# Designing a minibinder for a PRP5/DDX46/KHDC4 KH domain protein

The target is the ATP-dependent RNA helicase PRP5/DDX46/KHDC4 KH domain-containing protein from Strongyloidea, possibly just one domain of it. Its site combines hydrophobic helix and strand residues with nearby loops and the C-terminal tail.

Target: MTSQEEEWQYFEEELDINDFPQQVRYRVCSRESLGHISEFADVGISVKGSHYPPGKEPKDGERKLYLLLEARHERNLKCAKEEIVRIMKDAFRQLTAQMQRGGPSGRYKVF

Starting binder, 94 residues: QLSARELLRFFARYYGEDKGAFGRYFLLKLLEGLIKPEDVDNYPPYEELEIAFDYFSEEELERIIEKIEDNPDFKQLAQLVRFALLFKRNFGRQ

The predicted pose of the binder on its target:
Amino acid sequence: MTSQEEEWQYFEEELDINDFPQQVRYRVCSRESLGHISEFADVGISVKGSHYPPGKEPKDGERKLYLLLEARHERNLKCAKEEIVRIMKDAFRQLTAQMQRGGPSGRYKVF
Amino acid sequence: QLSARELLRFFARYYGEDKGAFGRYFLLKLLEGLIKPEDVDNYPPYEELEIAFDYFSEEELERIIEKIEDNPDFKQLAQLVRFALLFKRNFGRQ
């Protein structure tokens, strides 16, 4: 094997997040979350595109909201994806807890 | 032969001893059309459903949504299943 394998290991992945609820998108796109993911998984992470609500399509040359991950190893991308999912599921869990507390009767059901 | 209500009460009492079992049973019976809202005294906690969602394919979750989406008593549950489907579609096991 040659030195060529040592120079340019670059991996990237785009993760669509446009269709998730606002509370979930806001949480994962926060400066705190992006910094944590970057440090935790050793990745570059950027917010790209713009949010488009249901039924609207992007204008020419524009894209729906996504996260761009960049890393030197595929394992870093996998680690970042797992942490992103964890953050988004936690935000969704908090959203569902808010919905339960706001029920019409004031009663809670355990989900 | 136990009713759906009796089985749901049994699982709710033993919630936590086999993580995800309550959620899996509940979703399976929804898929089969065997649970009515009036028979449910206790829904599985979100933690149980979250674990259980991993045991169902995208097609199975879609079928569950079809079974419950028109029932206002399951409105919140349908939203949870739809979001589980979004996670599978966008972050699937590829």

The binder meets the site mainly through helix 5, helped by helix 3 and the preceding loop. All structures and binding outcomes here are computed, not measured. Each design is compared with the working design, the best so far, and mutations are always in the binder.

## E50M and L86F

E50 (helix 3) grazes target K89, and L86 (helix 5) rests on target D19 and F20. True or false: these mutations would favor binding.

Prediction: False; they would disfavor it. No reliable pose emerges. Phenylalanine may crowd the target loop, but neither mutation is tested alone.

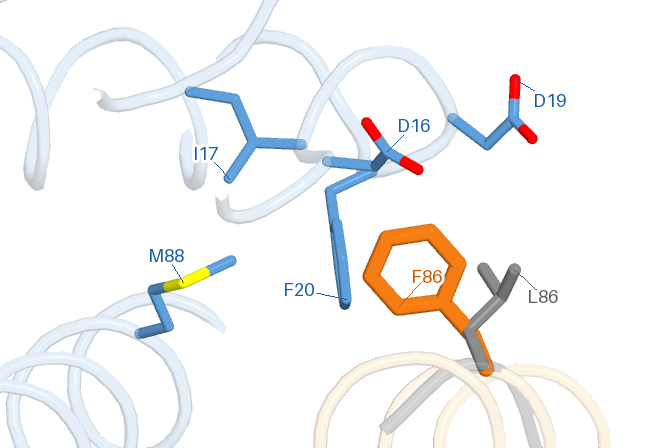
L86F overlaid on the earlier pose near target D19 and F20, with the old side chain gray, the new one orange and target residues blue. Throughout, dashed lines are the polar contacts of just the one model drawn; a bond that most other predictions lack is treated as absent in the text.

## Y43M

Loop residue Y43 lies against target F111. If the binder carried Y43M, would binding get stronger?

Prediction: No, it would stay about the same. The pose shifts, M43 only brushes target R107, and binder Y46, L49 and L80 leave F111. That cluster appears dispensable.

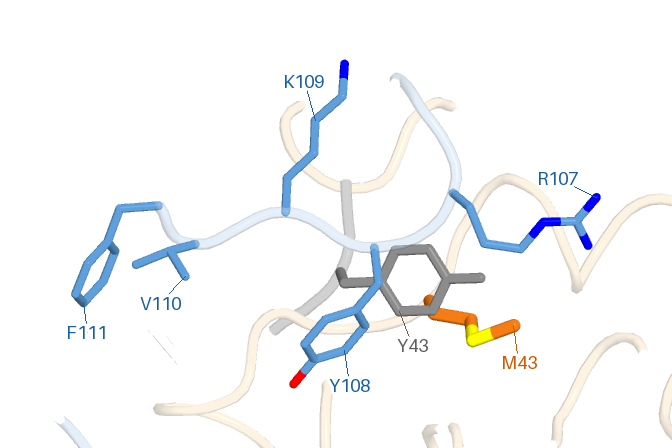
Y43M beside target R107 and F111.

## P45L and F91L

Loop residue P45 touches target V110, while F91 (helix 5) nestles among target L15, F20, I84, V85 and M88. Should this variant bind worse?

Prediction: No, about the same. L45 meets target R107, and binder Y46 and L49 lose target F111. L91 retains L15, F20 and M88, perhaps enough of the hydrophobic pocket.

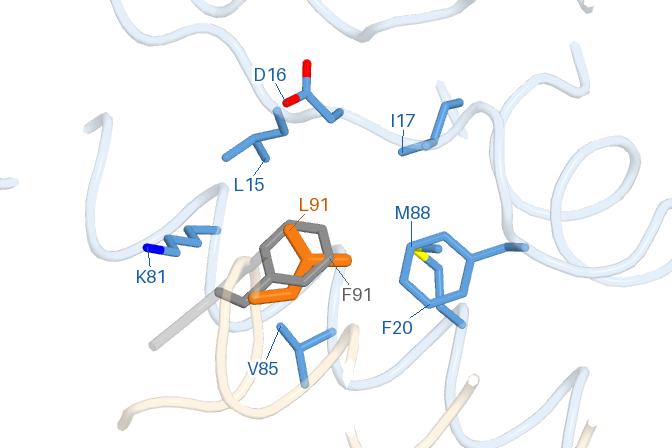
F91L among target L15, F20 and M88.

## Y43M, Y46F, E47A and F87Y

Y43 touches target F111, and Y46 (helix 3) touches F92, R93 and F111. E47 has no steady partner, while F87 (helix 5) contacts target F20, M88 and K89. With these mutations, do we lose affinity?

Prediction: Yes, affinity falls, and the pose is uncertain. Burying a hydroxyl at 87 could be costly, though the cause is not isolated.

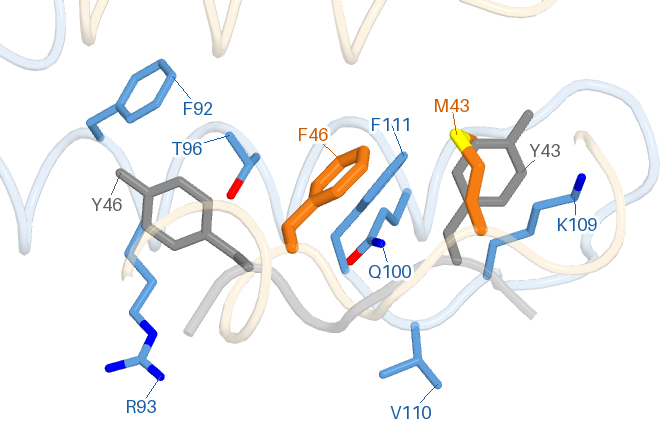
Y46F and Y43M overlaid on the earlier pose near target F92, R93 and F111.

## E47A, Q76E, F87R and F91L

E47 is free of the target, Q76 (helix 5) touches target F111, and F87 and F91 cover the patch around target F20 and M88. True or false: these mutations would favor binding.

Prediction: False; they would weaken it. The complex cannot be modelled confidently. Arginine at 87 plausibly clashes with greasy surroundings and the positive charge of target K89.

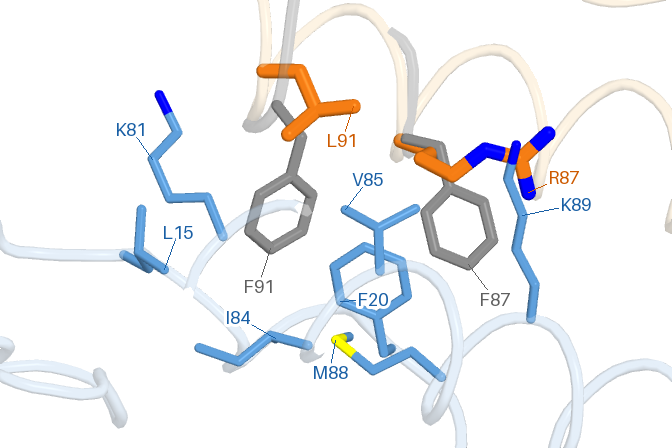
F91L and F87R overlaid on the earlier pose near target F20, M88 and K89.

## L86F and N90Y

L86 contacts target D19 and F20, and N90 (helix 5) skims target D16 and F20. Would this pair strengthen binding?

Prediction: No, it would weaken it, leaving no dependable pose. Both designs containing L86F fare worse, suggesting limited room at 86 without proving it.

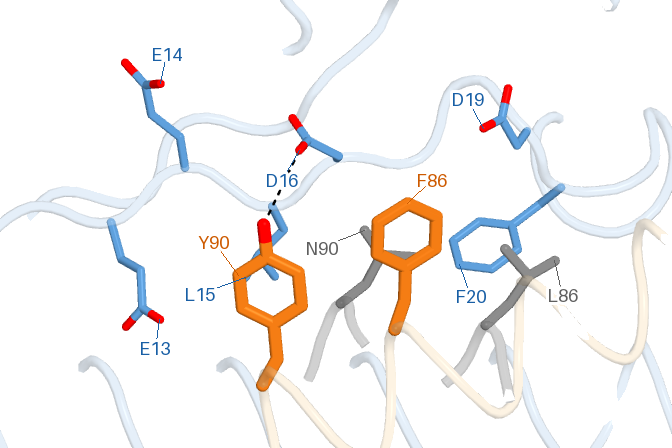
L86F and N90Y near target D16, D19 and F20.

## Y43L and L80Q

Y43 touches target F111, and L80 (helix 5) touches target F92 and F111. Should this variant bind worse?

Prediction: No, it should bind better, and it becomes the working design. L43 has no steady contact, Q80 keeps F92, and binder Y46 and L49 release F111. Binder F83 gains target K89, so helix 5 may sit better, but neither mutation can be credited separately.

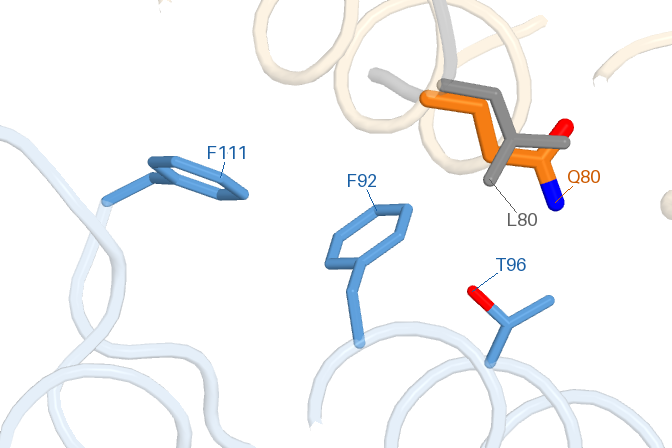
L80Q beside target F92 and F111.

## Q79L

Q79 (helix 5) lightly touches target F92 and M99. If we make Q79L, do we lose affinity?

Prediction: No, we gain it, and Q79L is carried forward. Leucine contacts target F92, M99, V110 and F111, while binder R82 also reaches F111. A nonpolar side chain probably suits this oily cluster better than an amide, and it links the target's helix and tail.

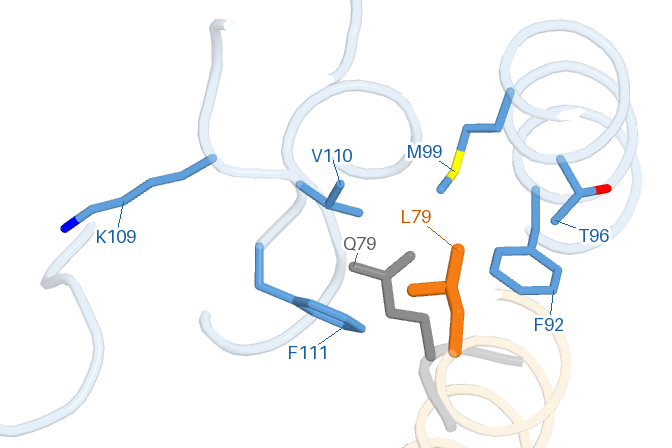
Q79L among target F92, M99, V110 and F111.

## F91V

F91 now contacts target L15, F20, K81, I84, V85 and M88. True or false: F91V would favor binding.

Prediction: False; it would disfavor it. Valine merely grazes F20 and V85. It seems too short for a pocket that leucine can still reach into.

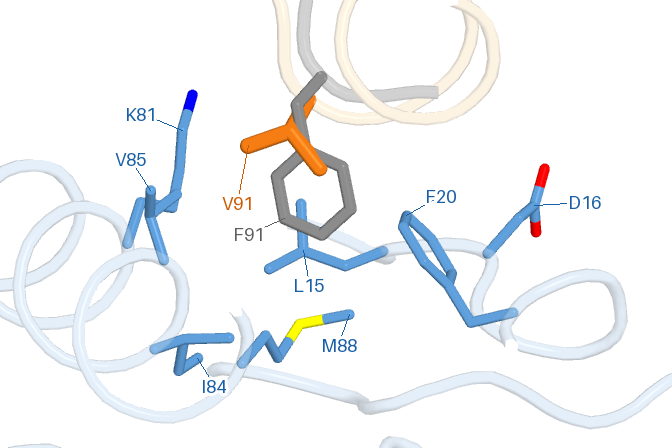
F91V near target L15, F20, V85 and M88.

## E47N

E47 (helix 3) makes no lasting target contact. Would E47N strengthen binding?

Prediction: No, binding would stay about the same. Asparagine finds no partner either, so this charge probably matters little.

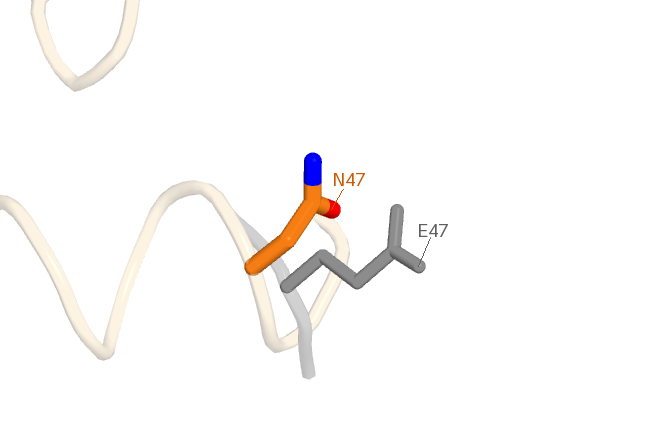
E47N, with no target residue close enough to draw.

## Y46F, F83L, L86K and F91L

Y46 touches target F92 and R93, and F83 (helix 5) spans target F20, P21, V24, K89 and F92. L86 rests on target D19 and F20, and F91 fills its pocket. Should this variant bind worse?

Prediction: Yes, far worse, with no trustworthy pose. Shrinking both phenylalanines while charging 86 likely removes too much hydrophobic contact.

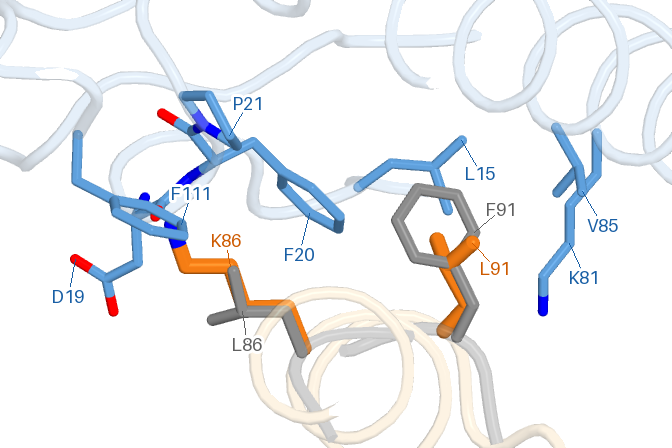
F91L and L86K overlaid on the earlier pose near target L15, D19 and F20.

## Q76E, F83I, L86E and F87E

Q76 now touches target Q100. F83, L86 and F87 surround target F20, with F87 also meeting V85 and K89. Do these mutations cost affinity?

Prediction: Yes, affinity falls sharply, and the pose is unresolved. Glutamates are probably costly to bury here, and E86 may repel target D19.

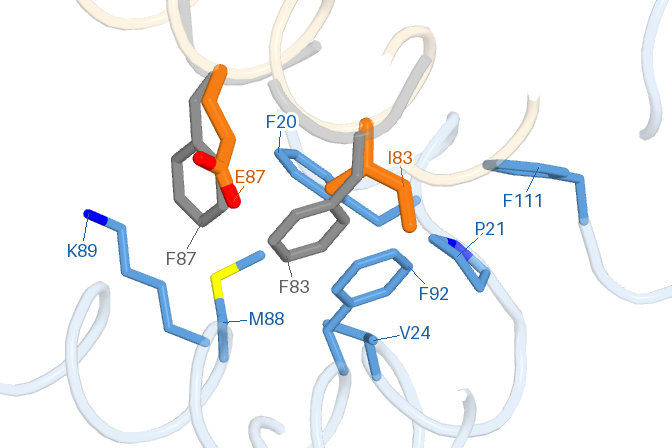
F83I and F87E overlaid on the earlier pose near target F20, K89 and F92.

## Y46R, Q76R, F91H and Q94P

Y46 contacts target F92 and R93, Q76 contacts target Q100, and F91 occupies its pocket. Terminal Q94 brushes target V85 and K89. True or false: these mutations would favor binding.

Prediction: False; they would strongly disfavor it. No convincing pose is found. Polar histidine may suit the pocket poorly, and R46 may repel R93, but their effects cannot be separated.

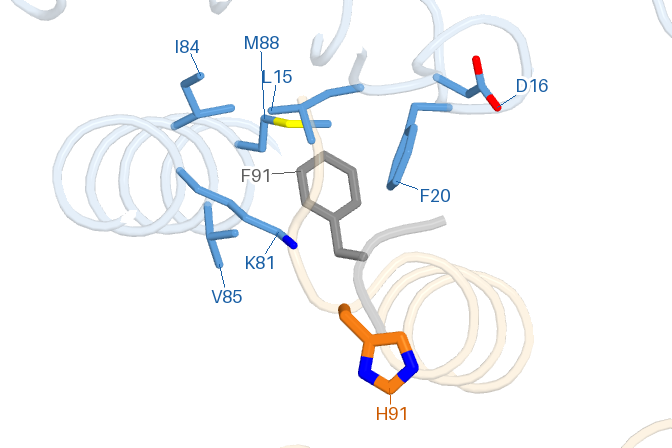
F91H overlaid on the earlier pose near target L15, F20 and M88.

## E47N, F74L and F87M

E47 and loop residue F74 have no steady target contacts, while F87 meets target F20, V85 and K89. Would these mutations strengthen binding?

Prediction: Yes, and all three enter the working design. M87 keeps the same partners, while N47 and L74 stay off the target. Binder Q76 gains a hydrogen bond to the backbone of target T96, though R82 loses target F111 and F83 loses target P21. E47N alone was neutral, so flexible methionine or an indirect effect of L74 may be responsible.

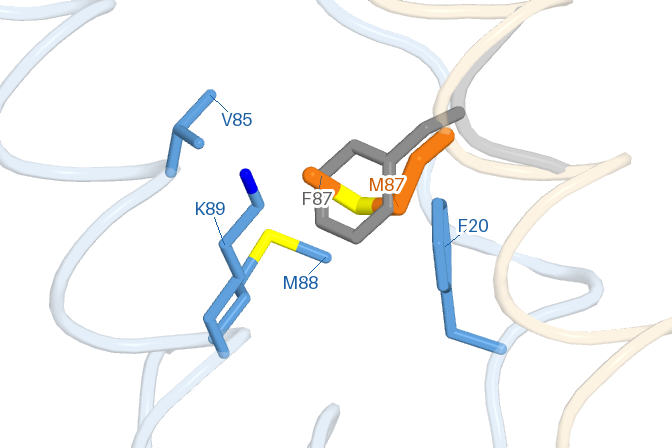
F87M beside target F20, V85 and K89.

## E50R and N90Y

E50 now forms a salt bridge with target R93, and N90 touches target F20. Should this variant bind worse?

Prediction: No, about the same, so the working design stands. Y90 contacts target D16, D19 and F20 and hydrogen-bonds to D19, while binder R82 regains target F111. However, R50 has no partner, Y46 leaves target F92 and R93, and Q76 loses its hydrogen bond. Gains and losses may cancel.

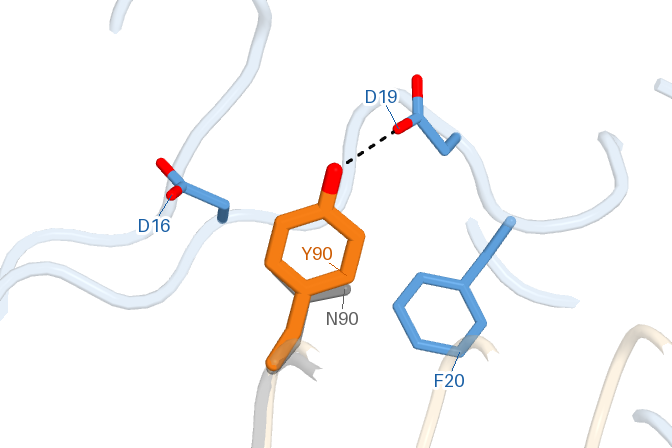
N90Y beside target D16, D19 and F20.

## R5E, Q80L, F83W and M87L

R5 (helix 1) has no steady target contact. Q80 touches target F92, F83 meets target F20, V24, K89 and F92, and M87 meets target F20, V85 and K89. Do we lose affinity with these mutations?

Prediction: Yes, by a large margin. The pose shifts, and Q76 loses its hydrogen bond. E5 remains unengaged and L80 keeps F92. W83 adds target M88, but L87 retains only F20. Bulky tryptophan may displace helix 5, although no design isolates it.

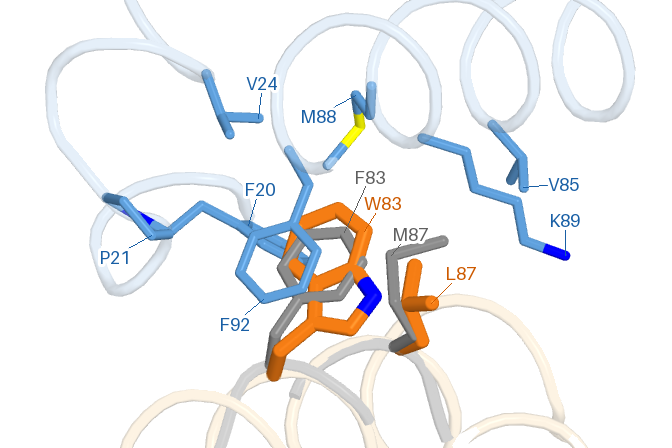
F83W and M87L near target F20, M88, K89 and F92.

## K29L, F53A, K75R and Q76L

K29 (helix 2), F53 (helix 3) and K75 (helix 5) lack steady target contacts. Q76 touches target Q100 and hydrogen-bonds to target T96. True or false: these mutations would favor binding.

Prediction: True, and all four are kept. L76 lies against target T96, M99 and Q100, and R75 reaches M99, while L29 and A53 remain unengaged. Binder L79 adds target L95 and R82 regains target F111. Binder E50 switches its salt bridge from target R93 to K89, and Y46 leaves R93. Added nonpolar contact around M99 may outweigh the lost hydrogen bond.

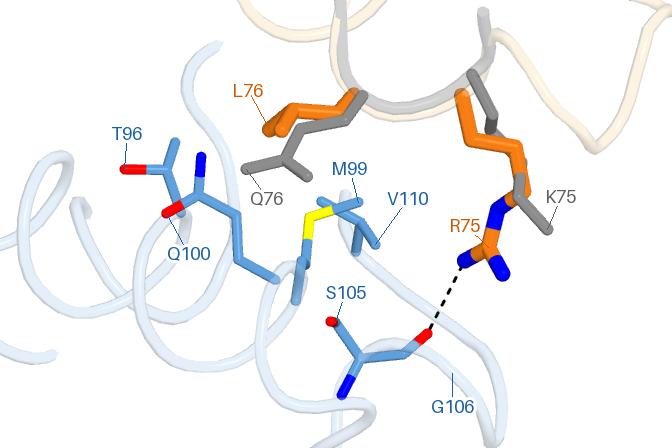
Q76L and K75R near target T96, M99 and Q100.

## The resulting binder

The best design overall carries K29L, Y43L, E47N, F53A, F74L, K75R, Q76L, Q79L, L80Q and F87M. It is predicted to bind far better than the start, with a confidently modelled interface.

Final binder: QLSARELLRFFARYYGEDKGAFGRYFLLLLLEGLIKPEDVDNLPPYNELEIAADYFSEEELERIIEKIEDNPDLRLLALQVRFALLMKRNFGRQ

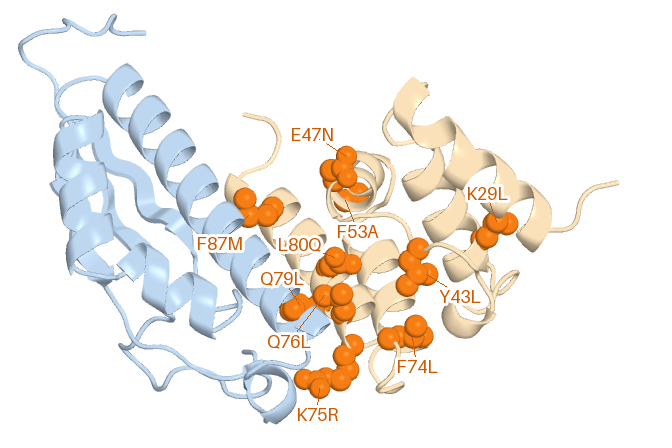
The final complex, with the target pale blue, the binder pale orange and side chains that differ from the start as orange spheres.

## What this target wants

The predictions favor a largely hydrophobic face on binder helix 5. Leucine at 79, the only improvement isolated by a single mutation, connects target F92 and M99 with the tail. Position 91 needs a sizeable nonpolar side chain for the pocket around target L15, F20 and M88: phenylalanine serves, and leucine is tolerated in one design.

On evidence from combined mutations, the predictions favor phenylalanine at 83, leucine at 86 and methionine at 87 around target F20, with L76 and R75 near target M99. Binder Y46 and Q80 rest on target F92. Salt bridges from binder E50 to target K89 and binder R89 to target D19 flank the interface, though their individual value is untested.

Avoid valine at 91. Be wary of histidine there, charges at 86 or 87, phenylalanine at 86 and resizing F83, all of which appear only in designs with weaker predicted binding.